Substitutions in an antibody Fv designed against CYB_0055

The target was the bacterial putative regulatory protein CYB_0055.

Target sequence: MDTRLINIGFGNIVAAGRVVAIVSPESAPIKRIISDARERGQLIDATYGRRTRAVIITDSGHVILSAIQPETVANRFLTAKPGLSEETE

Starting heavy (HC) and light (LC) chains, each numbered sequentially: VH: EVQLVQSGAEVKKPGASVKVSCKASGYTFTNVAYHWVRQAPGQGLEWIGYIVPKIGYTTYRRKFQGRVTMTADTSTSTVYMELSSLRSEDTAVYYCARLRWIRETGTYKTYWGQGTLVTVSS VL: DVQVTQSPSSLSASVGDRVTITCRSSQSLLDEYDDYELSWYLHKPGKAPQLLIYEVSNRYSGVPDRFSGSGSGTDFTLTISSLQPEDFATYYCQQESELTSTFGQGTKVEIK

The two are predicted to dock like this:
């Protein structure tokens, strides 16, 4: 079981093993994914006033908005250690 | 339209604490980060930290860890910054600020309080 | 904490001059585990700081197009193409992430 935890900003943490995709919010299909998730009550907005830069799609169908750009989230995904805090600085 | 209104000037002795308030008028304030920034006389701007009122999440600059506490009161739409163990170098104008992305227009809006002078003198 | 250093600390200029202010970061904004942004602020005595540029090069609403930002990696520049009387102020770059924010030490632009 993947036990890695990823910090996606403002102390919000996602389980790496439950992430399906990390995408940019710019395209019309992704914007529709966001609105659909909001309508079904599965949108998690973790931006707290900052520009949405990454859209994280989970295997439960939840969609998570982060102000951390997709490349940075992906790098955290690639470098995270099992069972460790996601904060590194 | 939204204003951040801060509490008035304070004069404190070394070793005391000060608590500065920042009231957001016109809207509920829960889903954005509120930052605190200060400027000592003759010095540059210095970031202190922020609070996210909805979840109570705080982050402080390392220099202030252990001396600063930020809180929020959602019923009054007010954030607070308390700085303890005051020293003369804490004399500064303290600002609250927030920055909010507006998805509909694709722009940011920023809001700054008017500043609160805190003077620490013996 | 990430450090940012501005250059120069002060400068004297006349109305109409082109002014360039640089900001150097101790860490790259492009490829780190942390996600950092760079902004520029204007600050006048007795007033709150005013945002000029966010995310390196985007002008804040209402900011005249004589202000421009550029740069990447560790080196960033604010340019004022033709200085106006209201532009005499202190300018700050700011590097920030979800965990920290750091202002440069400031650049005071004074009338010659």
């Amino acid at each position: 079981m993947d036990t890695r935890l990823i910090n996606i900003g403002f102390g919000n943490i996602v389980a790496a093993g439950r992430v399906v995709a990390i995408v940019s919010p710019e395209s019309a299909p992704i914007k529709r994914i966001i609105s659909d998730a909001r309508e079904r009550g599965q949108l998690i907005d973790a931006t707290y006033g900052r520009r949405t830069r990454a859209v994280i799609i989970t295997d439960s169908g939840h969609v998570i908005l982060s102000a951390i750009q997709p490349e940075t989230v992906a790098n955290r995904f690639l470098t995270a250690k099992p069972g460790l805090s996601e904060e590194t600085e | 339209e939204v204003q951040l209104v801060q509490s008035g000037a304070e004069v404190k002795k070394p070793g005391a604490s000060v608590k500065v308030s920042c009231k957001a008028s016109g809207y509920t304030f829960t889903n954005v980060a509120y930052h605190w920034v200060r400027q000592a006389p003759g010095q540059g701007l210095e970031w202190i930290g922020y609070i996210v009122p909805k979840i109570g999440y705080t982050t402080y600059r390392r220099k202030f860890q252990g001396r600063v506490t930020m809180t929020a009161d959602t019923s009054t739409s007010t954030v607070y910054m308390e700085l303890s163990s005051l020293r003369s170098e804490d004399t500064a104008v303290y600002y609250c600020a927030r920055l909010r992305w507006i998805r509909e227009t694709g722009t940011y809006k920023t809001y700054w309080g008017q500043g609160t002078l805190v003077t620490v003198s013996s | 904490d990430v450090q940012v250093t501005q250059s120069p600390s002060s400068l004297s200029a006349s109305v109409g001059d082109r002014v360039t202010i640089t900001c150097r970061s101790s860490q790259s904004l492009l490829d780190e585990y942390d996600d950092y942004e760079l902004s520029w602020y204007l600050h006048k005595p007795g007033k709150a700081p005013q945002l000029l540029i966010y995310e390196v090069s985007n002008r804040y609403s209402g900011v005249p197009d004589r202000f421009s930002g550029s740069g990447s990696g560790t080196d960033f520049t604010l340019t004022i193409s033709s200085l106006q009387p209201e532009d005499f102020a202190t300018y700050y770059c700011q590097q920030e992430s979800e965990l920290t924010s750091t202002f440069g030490q400031g650049t005071k632009v004074e009338i010659k």

All structures and binding effects were predicted computationally rather than measured.

(1) Given HC V32→F + LC D34→R, predicted binding rose over that of the starting design. In CDR-H1, valine had rested on target loop residues Y48 and G49, whereas phenylalanine lay against G49 alone. In CDR-L1, aspartate had only grazed target T72 and R76, while arginine hydrogen-bonded to T72 through its own backbone. Elsewhere, HC A33 gained contact with target F10, and LC D35 lost a salt bridge to target R53. Neither substitution could be credited alone, and both were carried forward as the working design.

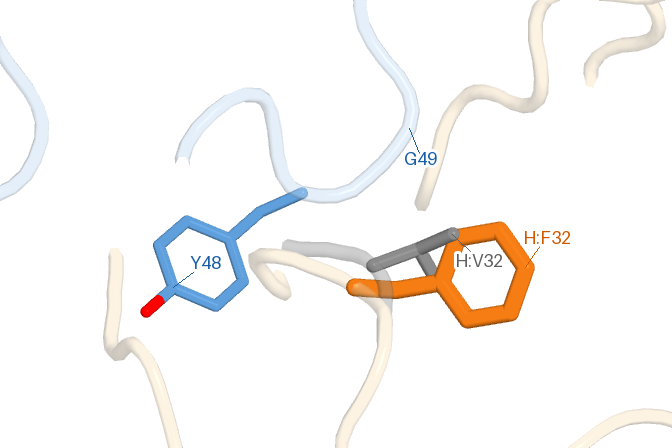
HC V32→F beside target Y48 and G49, with the old side chain gray, the new one orange and target residues blue. In every panel, a dashed line is a polar contact in that particular model; some don't hold up in repeat predictions, and the text doesn't count them.

(2) Predicted binding by the HC N31→K + LC Y60→A variant surpassed that of the working design. HC N31 in CDR-H1 had scarcely reached target Y48 and G49, whereas lysine formed a main-chain hydrogen bond with G49, suggesting an effect on loop placement rather than charge pairing. LC position 60 in CDR-L2 had no persistent target contact before or after. Both substitutions entered the working design.

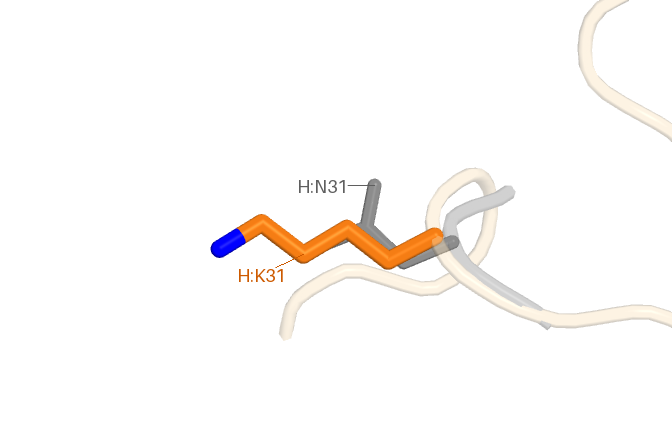
HC N31→K, with no target residue near enough to be drawn.

(3) Against the working design, HC Y57→F + HC L99→F likely tied on predicted binding. HC position 57 in CDR-H2 lay against target F10 and G11 with or without its hydroxyl, suggesting that the ring sufficed. In CDR-H3, phenylalanine took over the contact of leucine with target R50. The working design was unchanged.

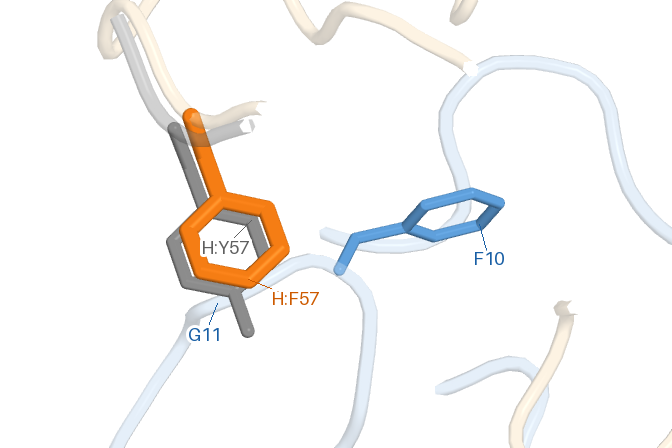
HC Y57→F beside target F10 and G11.

(4) With HC Y57→F + HC L99→D, computed binding dropped, and the pair was set aside. This variant differed from the preceding one only at HC position 99, isolating aspartate as less suitable than phenylalanine. Aspartate touched target R50 without forming a salt bridge, and HC Y108 lost its hydrogen bond to the backbone of target R51. The cost may have come from shielding an unpaired carboxylate from water.

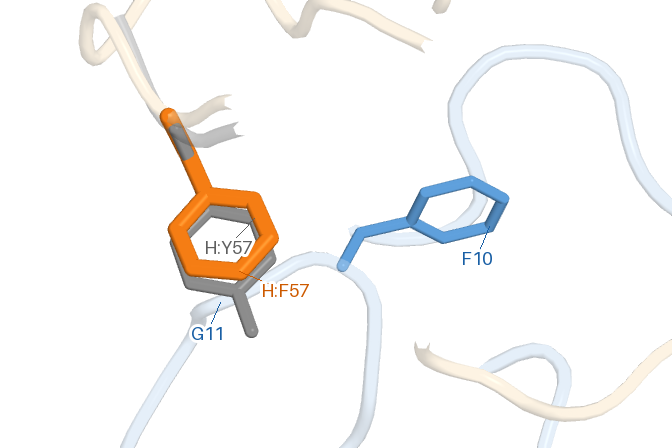
HC Y57→F with target residues F10 and G11.

(5) Modelled binding by the HC Y57→D + HC Y108→R variant trailed that of the working design. Aspartate kept the contacts with target F10 and G11 and added a hydrogen bond to the G11 backbone. HC Y108 in CDR-H3 had lain against target R50 and R51 and bonded to the R51 backbone. Arginine gave up these contacts and placed a positive charge near R50, a plausible source of repulsion. Neither substitution was kept.

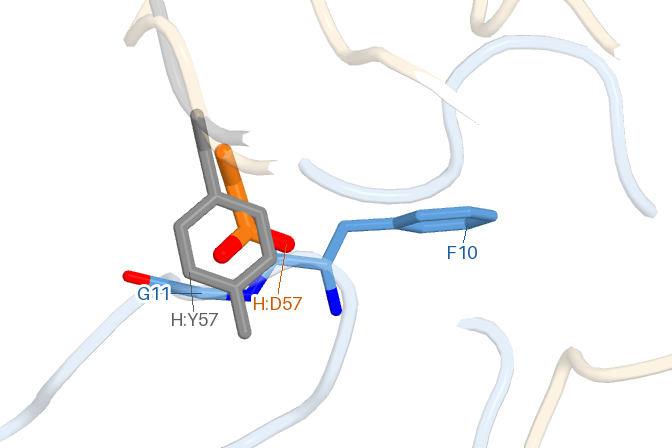
HC Y57→D beside target F10 and G11.

(6) Against the working design, LC D35→G + LC E98→Q was predicted to lose on binding. LC D35 in CDR-L1 had touched target I68 and hydrogen-bonded to the backbone of target Q69, whereas glycine only brushed target R53. In CDR-L3, glutamine stayed against target R76 but could not reproduce the salt bridge made by glutamate. The loss of either carboxylate could have mattered, and both were retained.

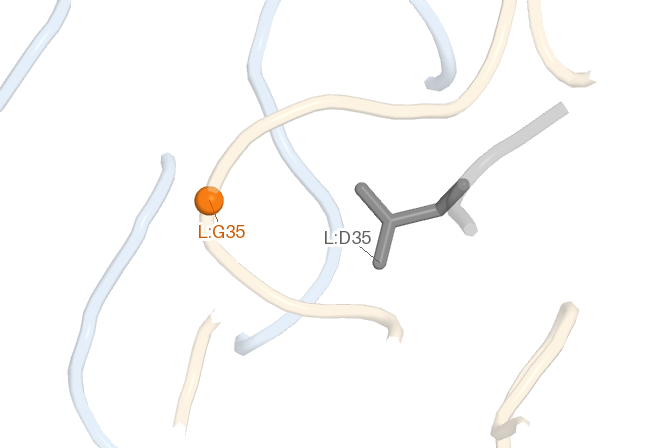
LC D35→G, with the old binder overlaid on the new pose and no target residue near enough to be drawn.

(7) Given HC W101→Y + LC E96→W, predicted binding stayed about level. In CDR-H3, tyrosine preserved both the main-chain hydrogen bond with target G49 and the contact with target R51. In CDR-L3, tryptophan exchanged a salt bridge to target R50 for packing against target F10 and R50. LC E37 gained a salt bridge to R50, which may have compensated. The variant was not adopted.

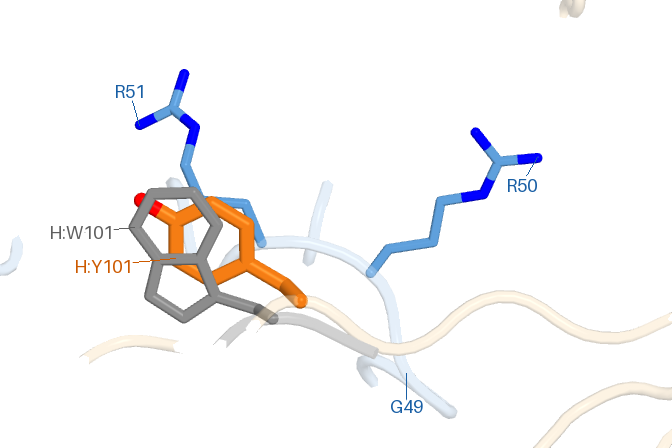
HC W101→Y beside target G49, R50 and R51.

(8) Computed binding by the HC T30→L + HC V52→H variant fell short of that of the working design. HC position 30 in CDR-H1 lost a marginal contact with target Y48. HC V52 in CDR-H2 had touched both target F10 and Y48, but histidine reached only Y48, and HC A33 lost its F10 contact and its main-chain bond with Y48. A larger, more polar side chain may have fitted poorly beside these two aromatic rings. The pair was dropped.

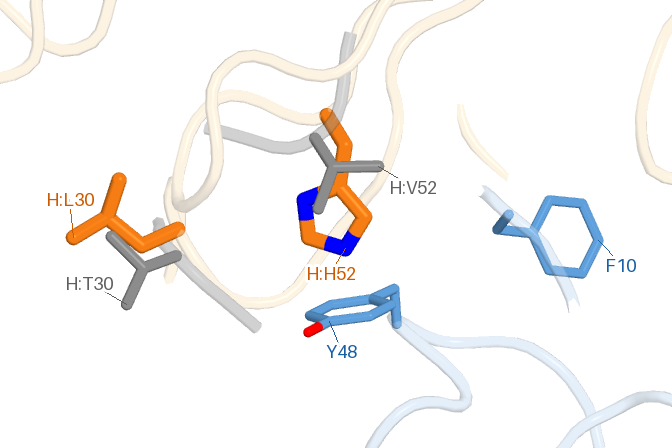
HC V52→H and HC T30→L with target F10 and Y48.

(9) Against the working design, HC Y108→Q + LC E37→D lost heavily on predicted binding and was discarded. The substitutions removed the ring that had lain against target R50 and R51 and shortened the CDR-L1 acid that had paired with R53 on a target strand. The variant could not be placed reliably on the target, so its new contacts and the share of each substitution were unknown.

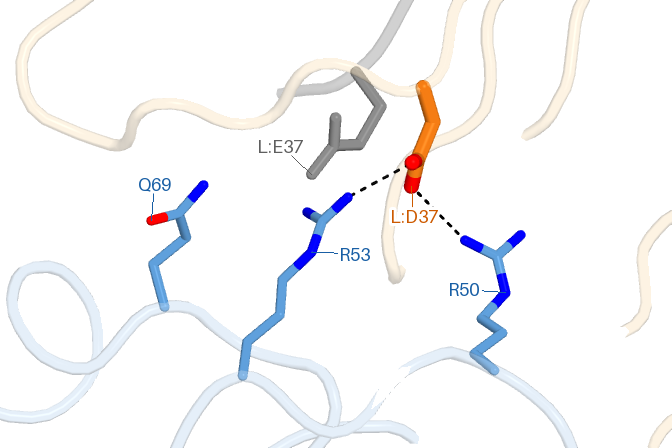
LC E37→D with target R50, R53 and Q69.

(10) With HC V52→I + HC W101→F, modelled binding declined. Isoleucine still touched target F10 and Y48, and phenylalanine kept the main-chain bond with target G49 and the contact with target R51, so the direct contacts did not explain the result. HC A33, K54 and L99 lost their contacts with target F10, Y48 and R50, respectively, perhaps reflecting a looser fit. Neither substitution was carried forward.

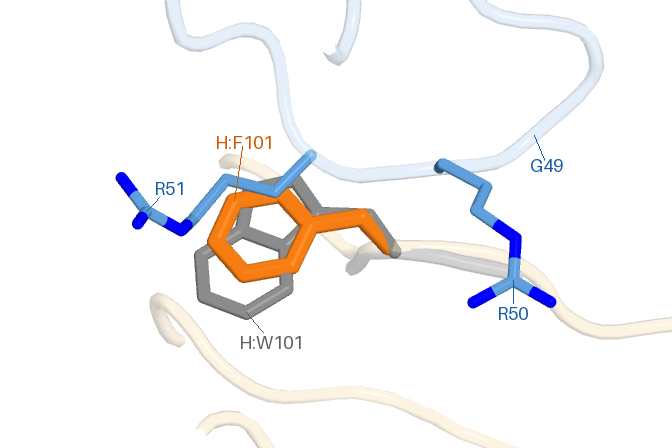
HC W101→F beside target G49, R50 and R51.

(11) Predicted binding by the LC E55→L + LC E98→T variant trailed that of the working design. LC E55 in CDR-L2 had formed salt bridges with target R51 and R53, whereas leucine merely rested on R51. Threonine traded the salt bridge with target R76 for contacts with target G9 and F10. Packing apparently did not make up for the lost charge pairs, and both glutamates stayed.

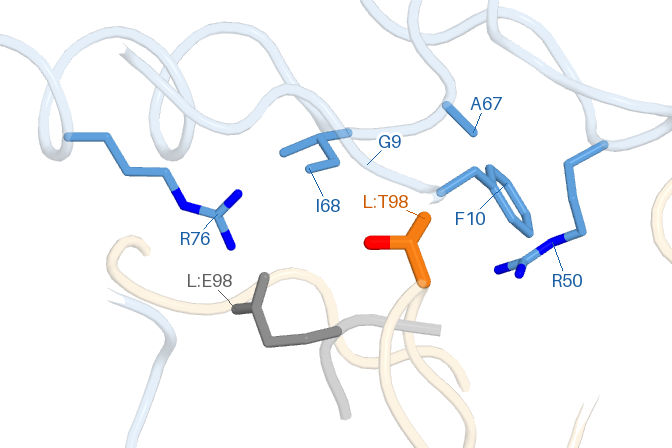
LC E98→T among target G9, F10, R50, A67, I68 and R76.

(12) Against the working design, HC K31→N + HC Y50→M was expected to bind less well. Restoring asparagine removed the main-chain bond with target G49 and left only glancing contact, consistent with variant 2. In CDR-H2, methionine still touched target F10 but lacked the aromatic ring of tyrosine. The two effects could not be separated, and the working design stood.

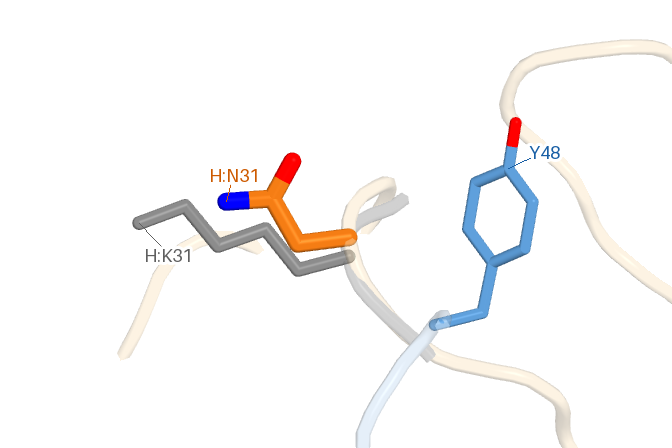
HC K31→N beside target Y48.

(13) Given HC A33→T + HC W101→F, predicted binding dropped. In CDR-H1, threonine touched target F10 and Y48 but lost the main-chain bond that alanine had made with Y48, possibly because its branched side chain displaced the backbone. Phenylalanine kept the contacts of tryptophan and added one with target R50. Because it had also featured in variant 10, the decline could not be assigned to threonine alone. Neither was retained.

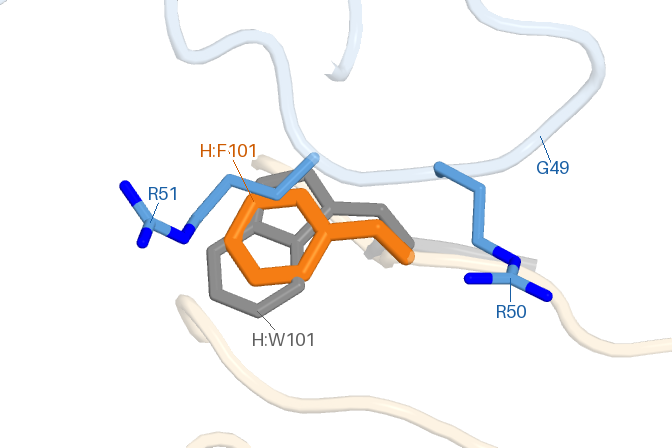
HC W101→F with target residues G49, R50 and R51.

(14) Modelled binding by the HC T30→L + LC Y33→H variant resembled that of the working design, which remained in place. Leucine, like threonine, only skimmed target Y48. In CDR-L1, tyrosine had rested on target helix residues N75 and T79, whereas histidine gave up T79 and added a hydrogen bond to N75, perhaps an even exchange. The apparent tolerance of leucine pointed to HC V52→H as the likelier liability in variant 8.

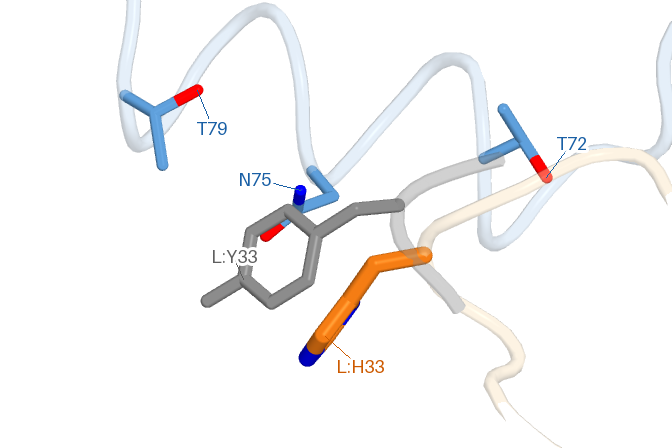
LC Y33→H beside target T72, N75 and T79.

(15) Against the working design, HC Y50→W + LC E37→R likely lost on computed binding. Tryptophan maintained the contact of tyrosine with target F10. In the LC, arginine replaced a salt bridge to target R53 with a positive charge close to both target R50 and R53. Repulsion was the simplest explanation, although a cost from the bulkier HC ring was not excluded. The variant was set aside.

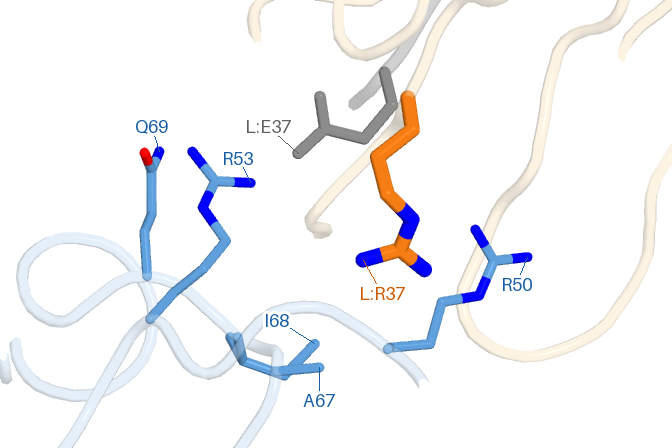
LC E37→R among target R50, R53, A67, I68 and Q69.

(16) With HC T30→A + LC E98→M, predicted binding fell. Alanine lost the faint contact with target Y48. Methionine settled against target G9, F10, A67 and I68 at the expense of the salt bridge to target R76. Together with variants 6 and 11, this suggested that charge mattered more than hydrophobic contact at LC position 98, although each carried a second substitution. The pair was not kept.

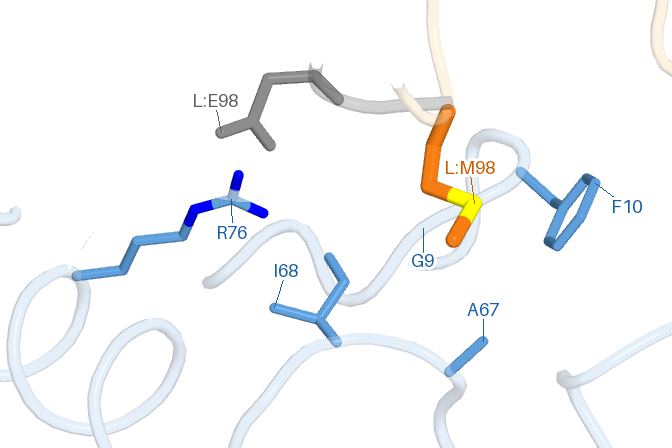
LC E98→M among target G9, F10, A67, I68 and R76.

(17) Computed binding by the HC T30→A + HC Y108→G variant lagged far behind that of the working design, and it was discarded. No dependable model of the complex was obtained. HC T30 had hardly touched target Y48, whereas HC Y108 had engaged target R50 and R51, making removal of the ring the likelier cause, in line with variants 5 and 9. Glycine may also have made CDR-H3 more flexible.

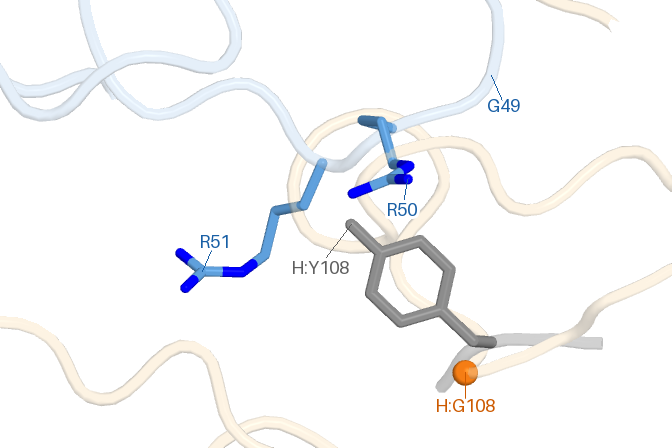
HC Y108→G with target G49, R50 and R51, the variant being overlaid on the pose of the earlier design.

(18) Against the working design, HC I55→N + LC L99→K likely won on predicted binding. In CDR-H2, isoleucine had only grazed target F10, G11, N12 and Y48, whereas asparagine hydrogen-bonded to the F10 backbone. In CDR-L3, leucine had touched target G9, F10 and I68; lysine instead lay against target E89 without a salt bridge, while LC E98 picked up the G9 and I68 contacts. An amide may have suited the backbone of the target loop, but neither substitution was isolated. Both were carried forward.

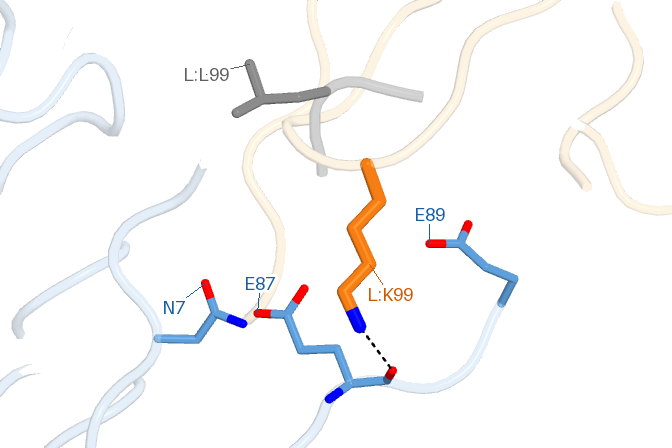
LC L99→K with target N7, E87 and E89, the old binder being overlaid on the new pose.

Variant 18 was the best design overall, combining HC N31→K + HC V32→F + HC I55→N + LC D34→R + LC Y60→A + LC L99→K. Its predicted binding was far better than that of the starting design, and its interface was modelled with confidence.

Final sequences: VH: EVQLVQSGAEVKKPGASVKVSCKASGYTFTKFAYHWVRQAPGQGLEWIGYIVPKNGYTTYRRKFQGRVTMTADTSTSTVYMELSSLRSEDTAVYYCARLRWIRETGTYKTYWGQGTLVTVSS VL: DVQVTQSPSSLSASVGDRVTITCRSSQSLLDEYRDYELSWYLHKPGKAPQLLIYEVSNRASGVPDRFSGSGSGTDFTLTISSLQPEDFATYYCQQESEKTSTFGQGTKVEIK

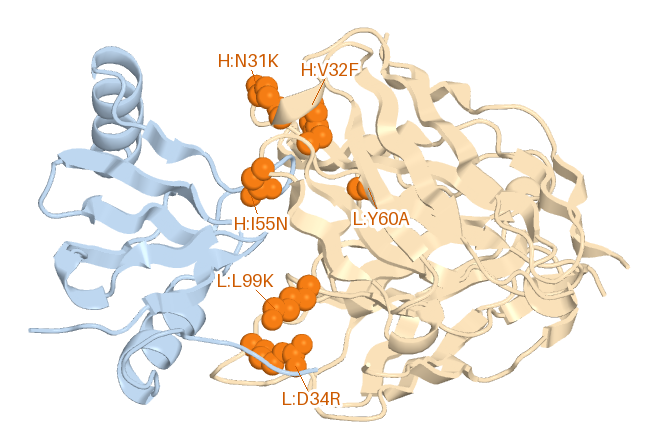
The whole final complex, with the target pale blue, the binder pale orange and side chains that differ from the start as orange spheres.

Overall, the predictions favored acidic LC side chains facing the arginines of the target. In the final model, LC D35 and E37 paired with target R53, LC E55 with target R51, LC E96 with target R50 and LC E98 with target R76. Of these, only LC E96 was replaced without evident cost, in a variant where another acid took over its partner.

In the HC, the predictions favored close packing and backbone hydrogen bonds along the target loops at F10–G11 and Y48–R51. This meant tyrosine at HC position 108 above all, tryptophan or perhaps tyrosine at 101, a hydrophobic residue at 99, aromatic rings at 50 and 57, and compact side chains at 33 and 52. HC K31, F32 and N55 were each favored together with an LC substitution, and most assignments to single positions remained inferences. The predictions argued against placing positive charge beside target R50 and R53, removing the acids facing target R51, R53 and R76, introducing aspartate at HC position 99, enlarging HC A33 or V52, and losing the ring of HC Y108.